Designing a nanobody against Coccomyxa SUMO

The target is small ubiquitin-related modifier (SUMO) from Coccomyxa: MADEEATQAPQQDVKPEIKQDVQHLTLTVVHQDGSRVPFRVKRTTLFDKLFKAYCQKKSLDQNTLVFMGSDGQRLNAHQTPAEFDMEDGDTIEVQTHAIGGRC

The starting nanobody, numbered sequentially along its chain, is: QVQLQESGGGLVQAGGSLRLSCAASGRTSIVNSMGWFRQAPGKEREFVAAIDWYDGSTNYADSVKGRFTISRDNAKNTVYLQMNSLKPEDTAVYYCAAMMISVDDDKSGYWGQGTQVTVSS

Co-folded model of the target and the binder:
Amino acid sequence: MADEEATQAPQQDVKPEIKQDVQHLTLTVVHQDGSRVPFRVKRTTLFDKLFKAYCQKKSLDQNTLVFMGSDGQRLNAHQTPAEFDMEDGDTIEVQTHAIGGRC
Amino acid sequence: QVQLQESGGGLVQAGGSLRLSCAASGRTSIVNSMGWFRQAPGKEREFVAAIDWYDGSTNYADSVKGRFTISRDNAKNTVYLQMNSLKPEDTAVYYCAAMMISVDDDKSGYWGQGTQVTVSS
């Protein structure tokens, strides 16, 4: 998809005193076709960024998809993982927006 | 959180073949792709090949296309680099890398310690 996949991985020589400990978590987007794509996000990241990254990765149109949290709640672009008290390792289910997709 | 163990390096004559392996352990569910980079003495580390962990798509540097093949075994959390028709120019330390997708522009990944490949004339 994008050539950014070849980006050089950094050296992992991190000191314990790092003060920018913005909580990161891995959320895995699971599609009904069985595919899984893990993403590293901050608890304060707008879901818009995650949805766009997923759609770019899969070459999908964001307007055709619905993203659901583990409790079946629809996730909206202006919300964050913190608003749903998401934890590291949580999954997001993505489904095709079949009903009403014509506007 | 992810540990990488390379193996398969060594000395081989030009025209020969080697297969590198990289076994991932730890929290491998966070890995999006794995690949190989190499660094020859006096040169910068360069990309060799990568494979997407989930859909299997591959990407190769031009200098190795047609000679090297990357593959994966997800059940073993292992990627392989089959290196055929080796040339003295392929001599380098080969590093395995595991890469994640970060949506906040943080570049995150893990490196192996590297394995030496030496191709003699």

All structures and changes in binding described here come from computer prediction, and none was measured in the lab.

What does I30R/N32T/S102Y/Y110N do to the starting nanobody, the first reference? In its CDR1 loop, I30 rests against target T26 and N32 hydrogen-bonds to target K57. In CDR3, S102 lies against target R40, while Y110 has no steady partner.

Result: The candidate badly underperforms in silico, with no reliable binding position. Arginine and tyrosine may crowd sites that held smaller residues, but no single substitution can be blamed.

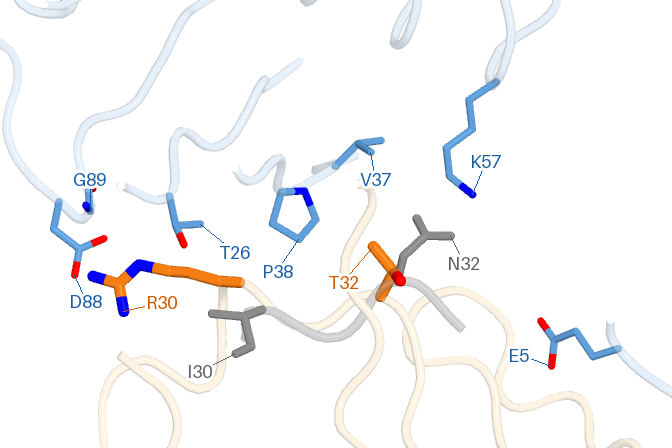
I30R and N32T near target T26, P38 and K57, with old side chains gray, new ones orange and target residues blue. Each close-up shows one of several predicted models, with close polar atoms joined by dashes; a bond that most other predictions lack is treated as absent in the text.

How does R27Q/I30Y/M99S/V103T fare? In CDR1, R27 forms a salt bridge with target D88 and I30 meets target T26. In CDR3, M99 makes no steady contact, while V103 nestles against target F39, V41 and L50 and shares a backbone hydrogen bond with target R40.

Result: The modelled interaction gets far weaker, and its geometry is uncertain. Glutamine removes the charge facing D88 and threonine brings a hydroxyl to a hydrophobic patch, either of which could be costly.

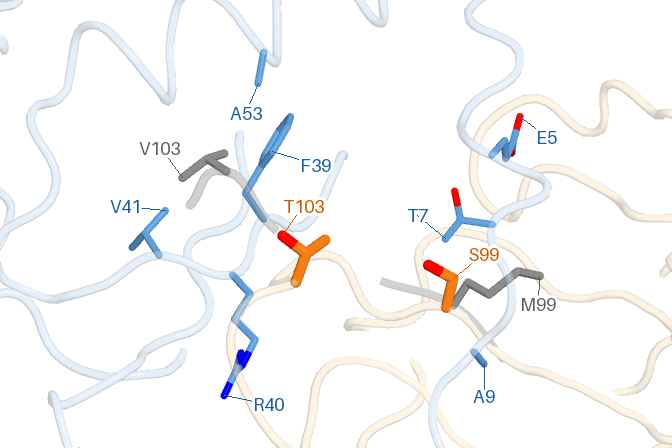
V103T and M99S laid onto the reference pose, with target F39, R40 and V41.

What happens with D52S/A97I/M99L/G109Y? D52, in CDR2, forms a salt bridge with K57 on the target's helix. The other three residues, in CDR3, have no lasting contact.

Result: By the model, this candidate is much less likely to bind, and it cannot be placed with confidence. Serine gives up the charge pairing, and added bulk at 97 and 109 might distort the base of CDR3.

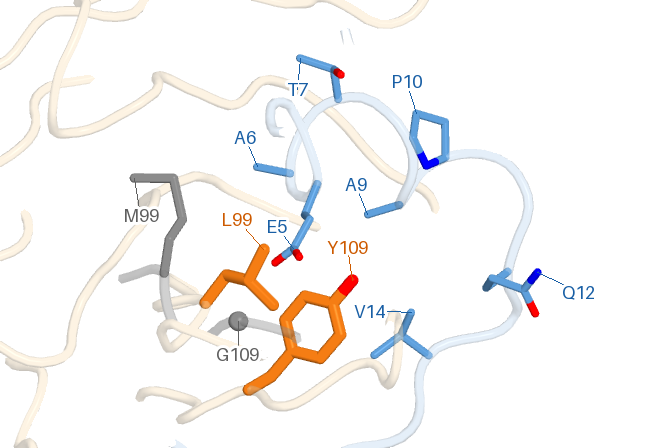
G109Y and M99L near target A9, P10 and Q12.

What comes of S29D/S108I? S29 in CDR1 grazes target P38, and S108 in CDR3 hydrogen-bonds to target R40.

Result: The modelled interface improves, making this the new reference. D29 still only grazes P38 and I108 has no steady partner, but the nanobody shifts and its M100 now lies against R40. Any benefit seems indirect, since neither new side chain gains a contact.

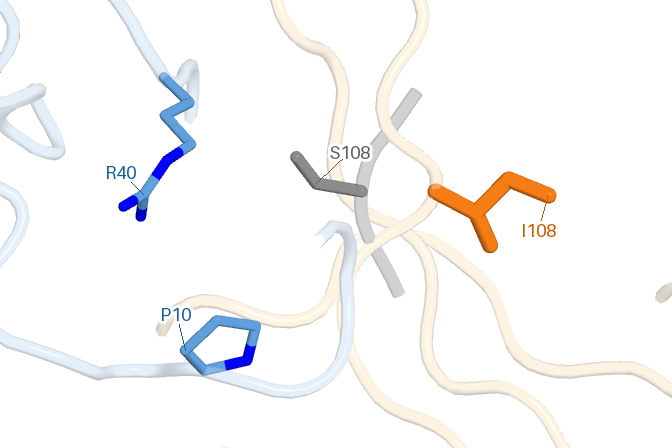
S108I with target P10 and R40.

What is the effect of Y54G/S102D/D105G/K107P? Y54 in CDR2 brushes target R36. In CDR3, S102 now only skims target R40, D105 skims target H24, and K107 has no steady partner.

Result: Predicted binding is about the same, so the reference stays. In a shifted pose, D102 lies against R40 and forms a salt bridge with it, while G54, G105 and P107 make no lasting contact. The flexibility of two new glycines may offset the charge pair.

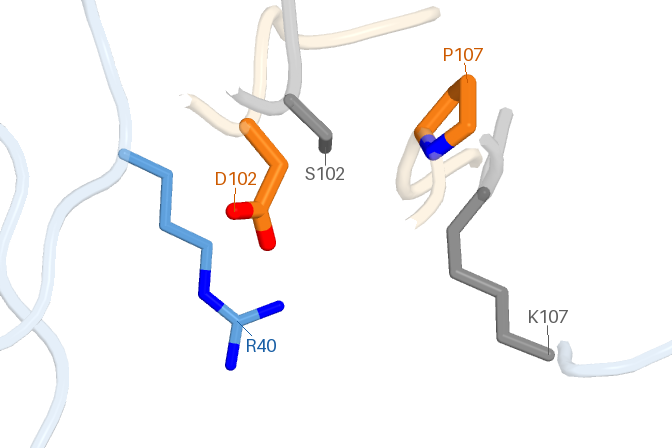
S102D and K107P beside target R40, with the reference nanobody laid onto the new pose.

How does the model judge D52L/I101L/D105Q? D52 pairs with target K57, and D105 lightly touches target H24. I101 in CDR3 sits against target F39 and K57, with a backbone hydrogen bond to target R40.

Result: The modelled interface deteriorates sharply, leaving no dependable pose. Leucine at 52 cannot balance the lysine's charge, and at 101 it lacks isoleucine's β-branching, which favors an extended backbone. Both are plausible causes.

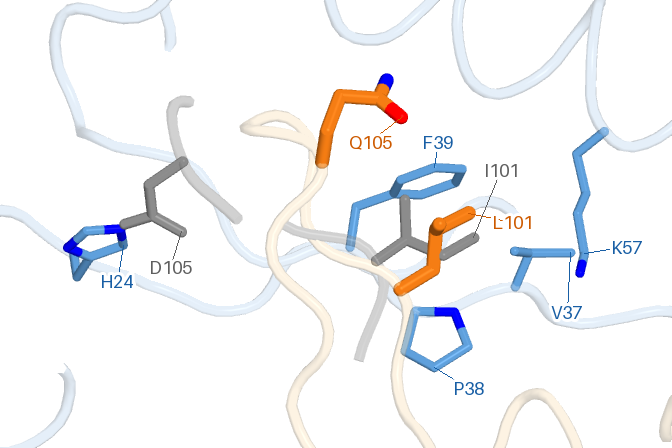
I101L and D105Q with target H24, F39 and K57.

Where does W53L/Y54N/S102D/I108A lead? In CDR2, W53 has no steady partner and Y54 brushes target R36. In CDR3, S102 skims target R40 and I108 makes no lasting contact.

Result: The candidate outperforms the reference in silico and replaces it. N54 hydrogen-bonds to target K58 and the R36 backbone, D102 forms its salt bridge with R40, A108 grazes target Q12 and R40, and L53 stays clear. As the pose shifts, nanobody M100 leaves R40 and D104 leaves target K42. The new polar contacts may outweigh those losses, though D102 brought no net gain in its earlier combination.

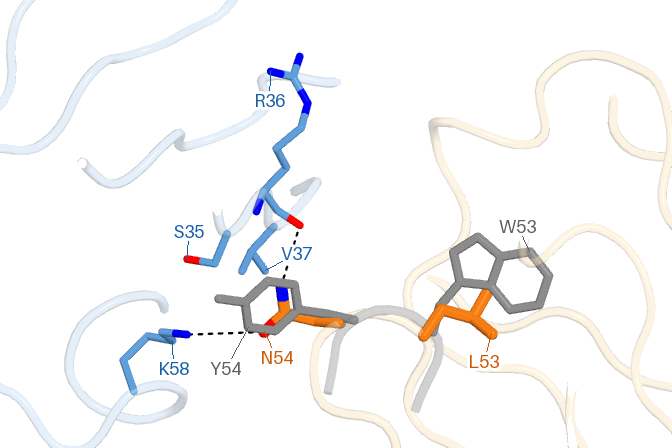
Y54N and W53L near target R36, V37 and K58, with the previous nanobody laid onto the new pose.

What does N54Q/I101Y change? N54 hydrogen-bonds to target K58 and the R36 backbone. I101 contacts target F39 and K57 and bonds to the R40 backbone.

Result: The modelled interaction becomes much weaker. The nanobody moves, and Q54 rests on target V37 and K57 without either hydrogen bond. Y101 keeps F39 and the backbone bond but loses K57, suggesting that a ring fits poorly between the target's strand and helix.

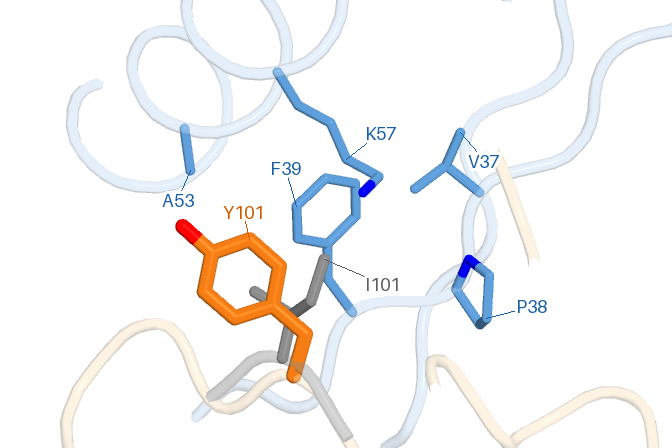
I101Y among target F39, A53 and K57.

What follows from D102G/Y110W, both in CDR3? D102 lies against target R40 in a salt bridge, and Y110 has no steady partner.

Result: Binding becomes far less likely, by the model, which finds no convincing placement. Glycine removes the charge pair and may loosen the backbone between nanobody I101 and V103, though the larger tryptophan could also contribute.

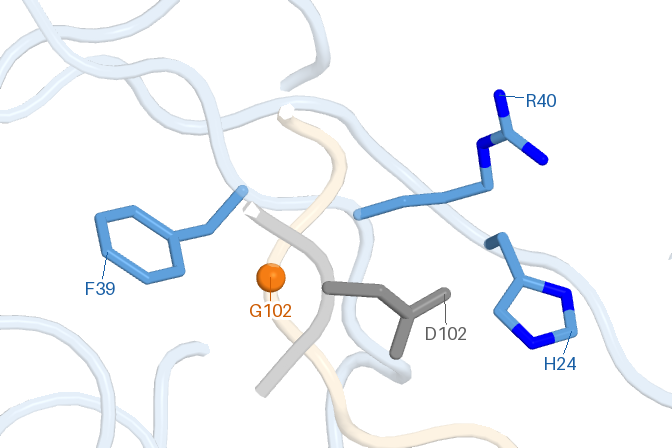
D102G with target H24, F39 and R40.

How does R27Y/D104Q compare? R27 in CDR1 forms a salt bridge with target D88, and D104 in CDR3 forms another with target K49.

Result: This candidate falls far behind in silico and has no trustworthy pose. Both replacements are neutral, so losing the two charge pairs is the likely reason, with the share of each unknown.

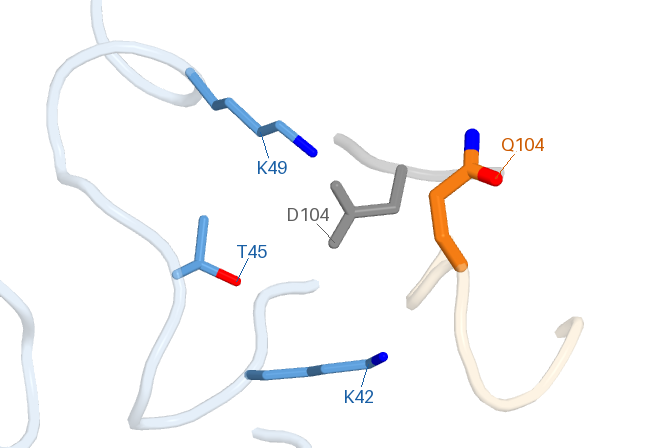
D104Q laid onto the reference pose, near target K42, T45 and K49.

What about D52N/D102F? These aspartates, in CDR2 and CDR3, pair with target K57 and R40 respectively.

Result: The modelled interface deteriorates greatly. N52 only brushes K57, while F102 lies against target H24 and R40. In the shifted pose, nanobody M100 reaches R40, N54 loses target K58, and D104 trades its K49 salt bridge for a hydrogen bond to H24. The added packing apparently cannot replace the lost charge pairs.

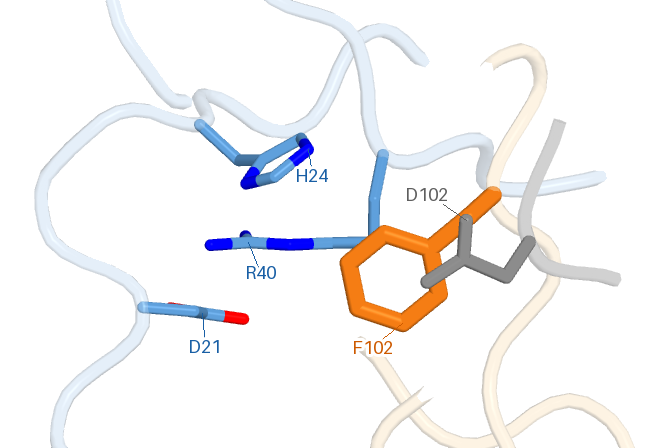
D102F near target D21, H24 and R40.

What does V31I/N32S/D52E/Y110V bring? In CDR1, V31 grazes target P38, and N32 grazes target V37, P38 and K57. D52 pairs with K57, and Y110 makes no steady contact.

Result: The candidate underperforms by a wide margin in silico. E52 keeps the salt bridge, I31 and S32 skim P38, and V110 stays clear, but the pose shifts and nanobody N54 loses both hydrogen bonds. Glutamate's extra length may displace CDR2, although the contacts do not settle the cause.

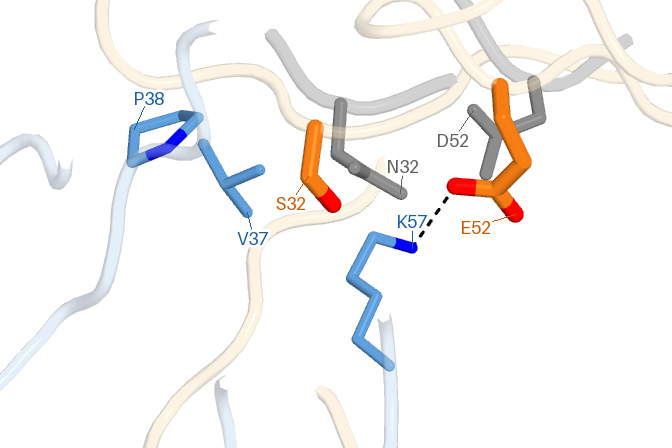
N32S and D52E with target V37, P38 and K57.

How does M99K/G109A turn out? Both sit in CDR3, where M99 now rests on target P10 and G109 brushes target Q12.

Result: A much weaker interaction is predicted. Neither new residue holds a contact. The nanobody shifts, its N54 losing both hydrogen bonds while N32 engages target P38 and M100 meets target R40. Lysine may be a poor replacement for a hydrophobic side chain lying against proline.

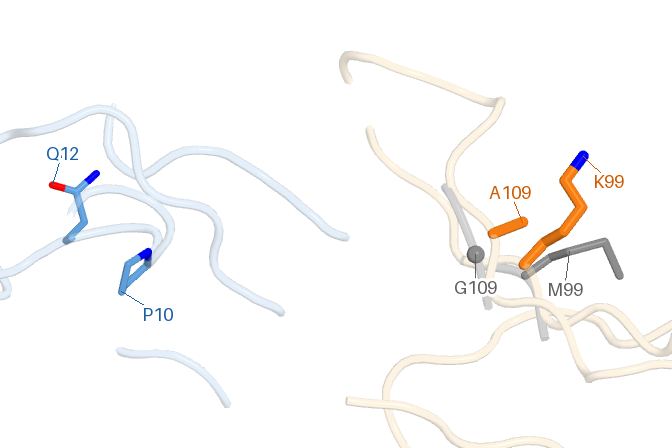
G109A and M99K with target P10 and Q12.

What happens with M100Q/K107P/G109A, all in CDR3? M100 skims target R40, K107 has no steady partner, and G109 brushes target Q12.

Result: The modelled interaction gets stronger, and the candidate becomes the reference. Q100 hydrogen-bonds to target T26 and lies against R40, P107 grazes R40, and A109 makes no lasting contact. In the shifted pose, nanobody N32 rests on target P38 and bonds to its backbone, while N54 loses both hydrogen bonds. The previous candidate shared G109A and that exchange of contacts, which points to M99K as its problem. Here glutamine plausibly helps by adding a polar tip to a methionine-like reach.

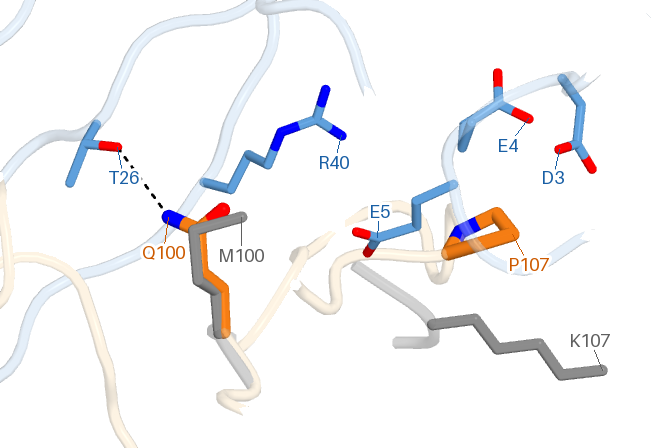
K107P and M100Q near target T26 and R40, with the previous nanobody laid onto the new pose.

What is the effect of D29V/Q100Y/V103Q? D29 grazes target P38, and Q100 contacts target T26 and R40. V103 sits among target F39, V41, K49 and L50, with its backbone bond to R40.

Result: The candidate is far less likely to bind, by the model, and its position is unresolved. A long, polar glutamine probably suits valine's hydrophobic niche poorly, and tyrosine may be unable to keep the bond to T26.

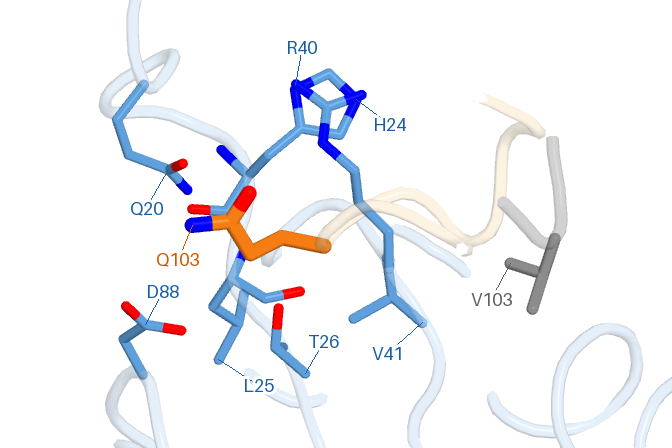
V103Q laid onto the reference pose, with target H24, R40 and V41.

How does R27H/D52Q/V103F/Y110M fare? R27 and D52 form salt bridges with target D88 and K57. V103 occupies the niche by target F39 and L50, and Y110 brushes target I18.

Result: The modelled interface deteriorates severely, with no reliable pose. Phenylalanine is hydrophobic but may be too large for the niche, and the probable loss of both salt bridges could matter as much.

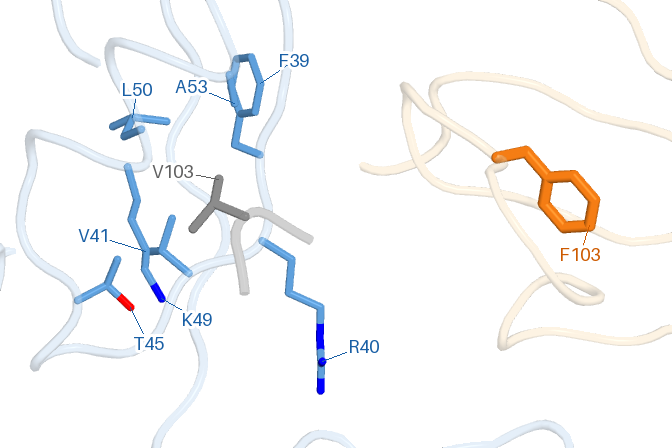
V103F laid onto the reference pose, among target F39, V41, K49 and L50.

What comes of V31T/Q100M/D105G/P107L? V31 grazes target P38, Q100 bonds to target T26 and rests on target R40, D105 has no steady partner, and P107 skims R40.

Result: The candidate underperforms in silico. The pose shifts, T31 still grazes P38, and G105 and L107 hold no contact. M100 keeps R40 but loses the T26 hydrogen bond, which supports a role for glutamine's amide without isolating it.

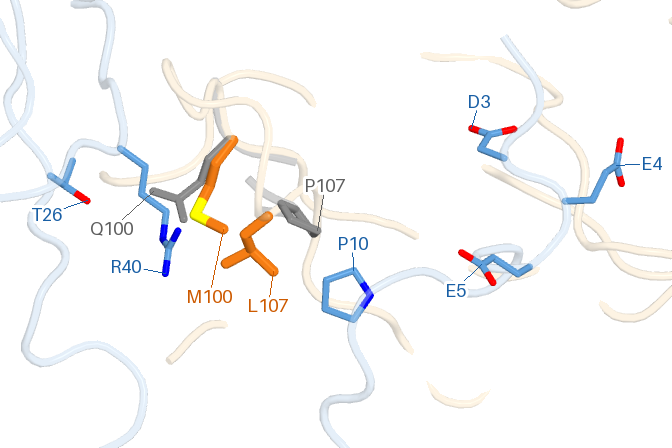
Q100M and P107L with target P10, T26 and R40.

What does D29S/P107K do? It restores two starting residues where D29 grazes target P38 and P107 skims target R40.

Result: The modelled interaction is essentially unchanged, and the reference stays. S29 also grazes P38, and K107 brushes target D13. Unless their effects cancel, neither position matters much here.

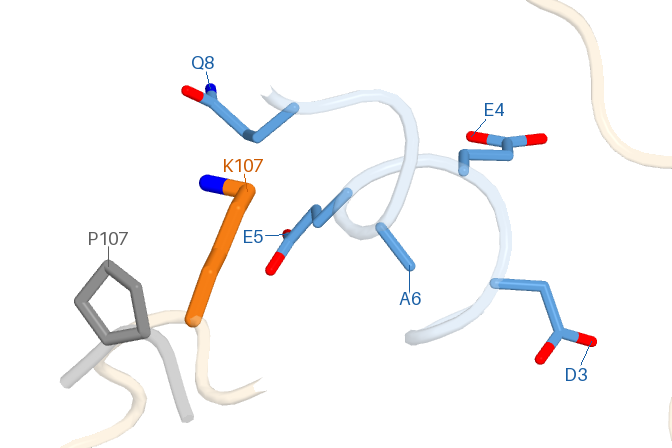
P107K near target D3, E4 and E5.

The best design overall carries S29D/W53L/Y54N/M100Q/S102D/K107P/S108A/G109A. It far outperforms the start in silico, and its interface is predicted with confidence: QVQLQESGGGLVQAGGSLRLSCAASGRTDIVNSMGWFRQAPGKEREFVAAIDLNDGSTNYADSVKGRFTISRDNAKNTVYLQMNSLKPEDTAVYYCAAMQIDVDDDPAAYWGQGTQVTVSS

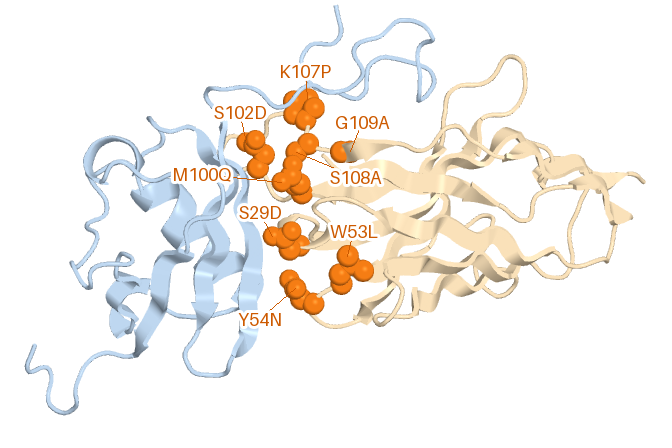
The whole final complex, with the target pale blue, the nanobody pale orange and side chains that differ from the start as orange spheres.

So what does this target want from a binder? The predictions favor a CDR3 that runs along the target strand around R40, held by backbone hydrogen bonds from nanobody I101 and V103. Compact, β-branched hydrophobic side chains suit these positions, with I101 against target F39 and K57, and V103 against target F39, V41, K49 and L50.

Around this core, the predictions favor complementary charges: nanobody R27 with target D88, D52 with K57, D102 with R40, and D104 with K49. Nanobody Q100 and N32 add hydrogen bonds to target T26 and the P38 backbone, and I30 rests on T26. Framework residues R45 and W111 meet the target's Q8 to P10 stretch but were never varied.

Nanobody positions 29 and 107 appear tolerant. The predictions argue against neutralizing the salt bridges, lengthening D52, placing lysine at 99, or putting aromatic or polar side chains in the hydrophobic core. Because every candidate combines substitutions, these preferences are inferred from recurring patterns.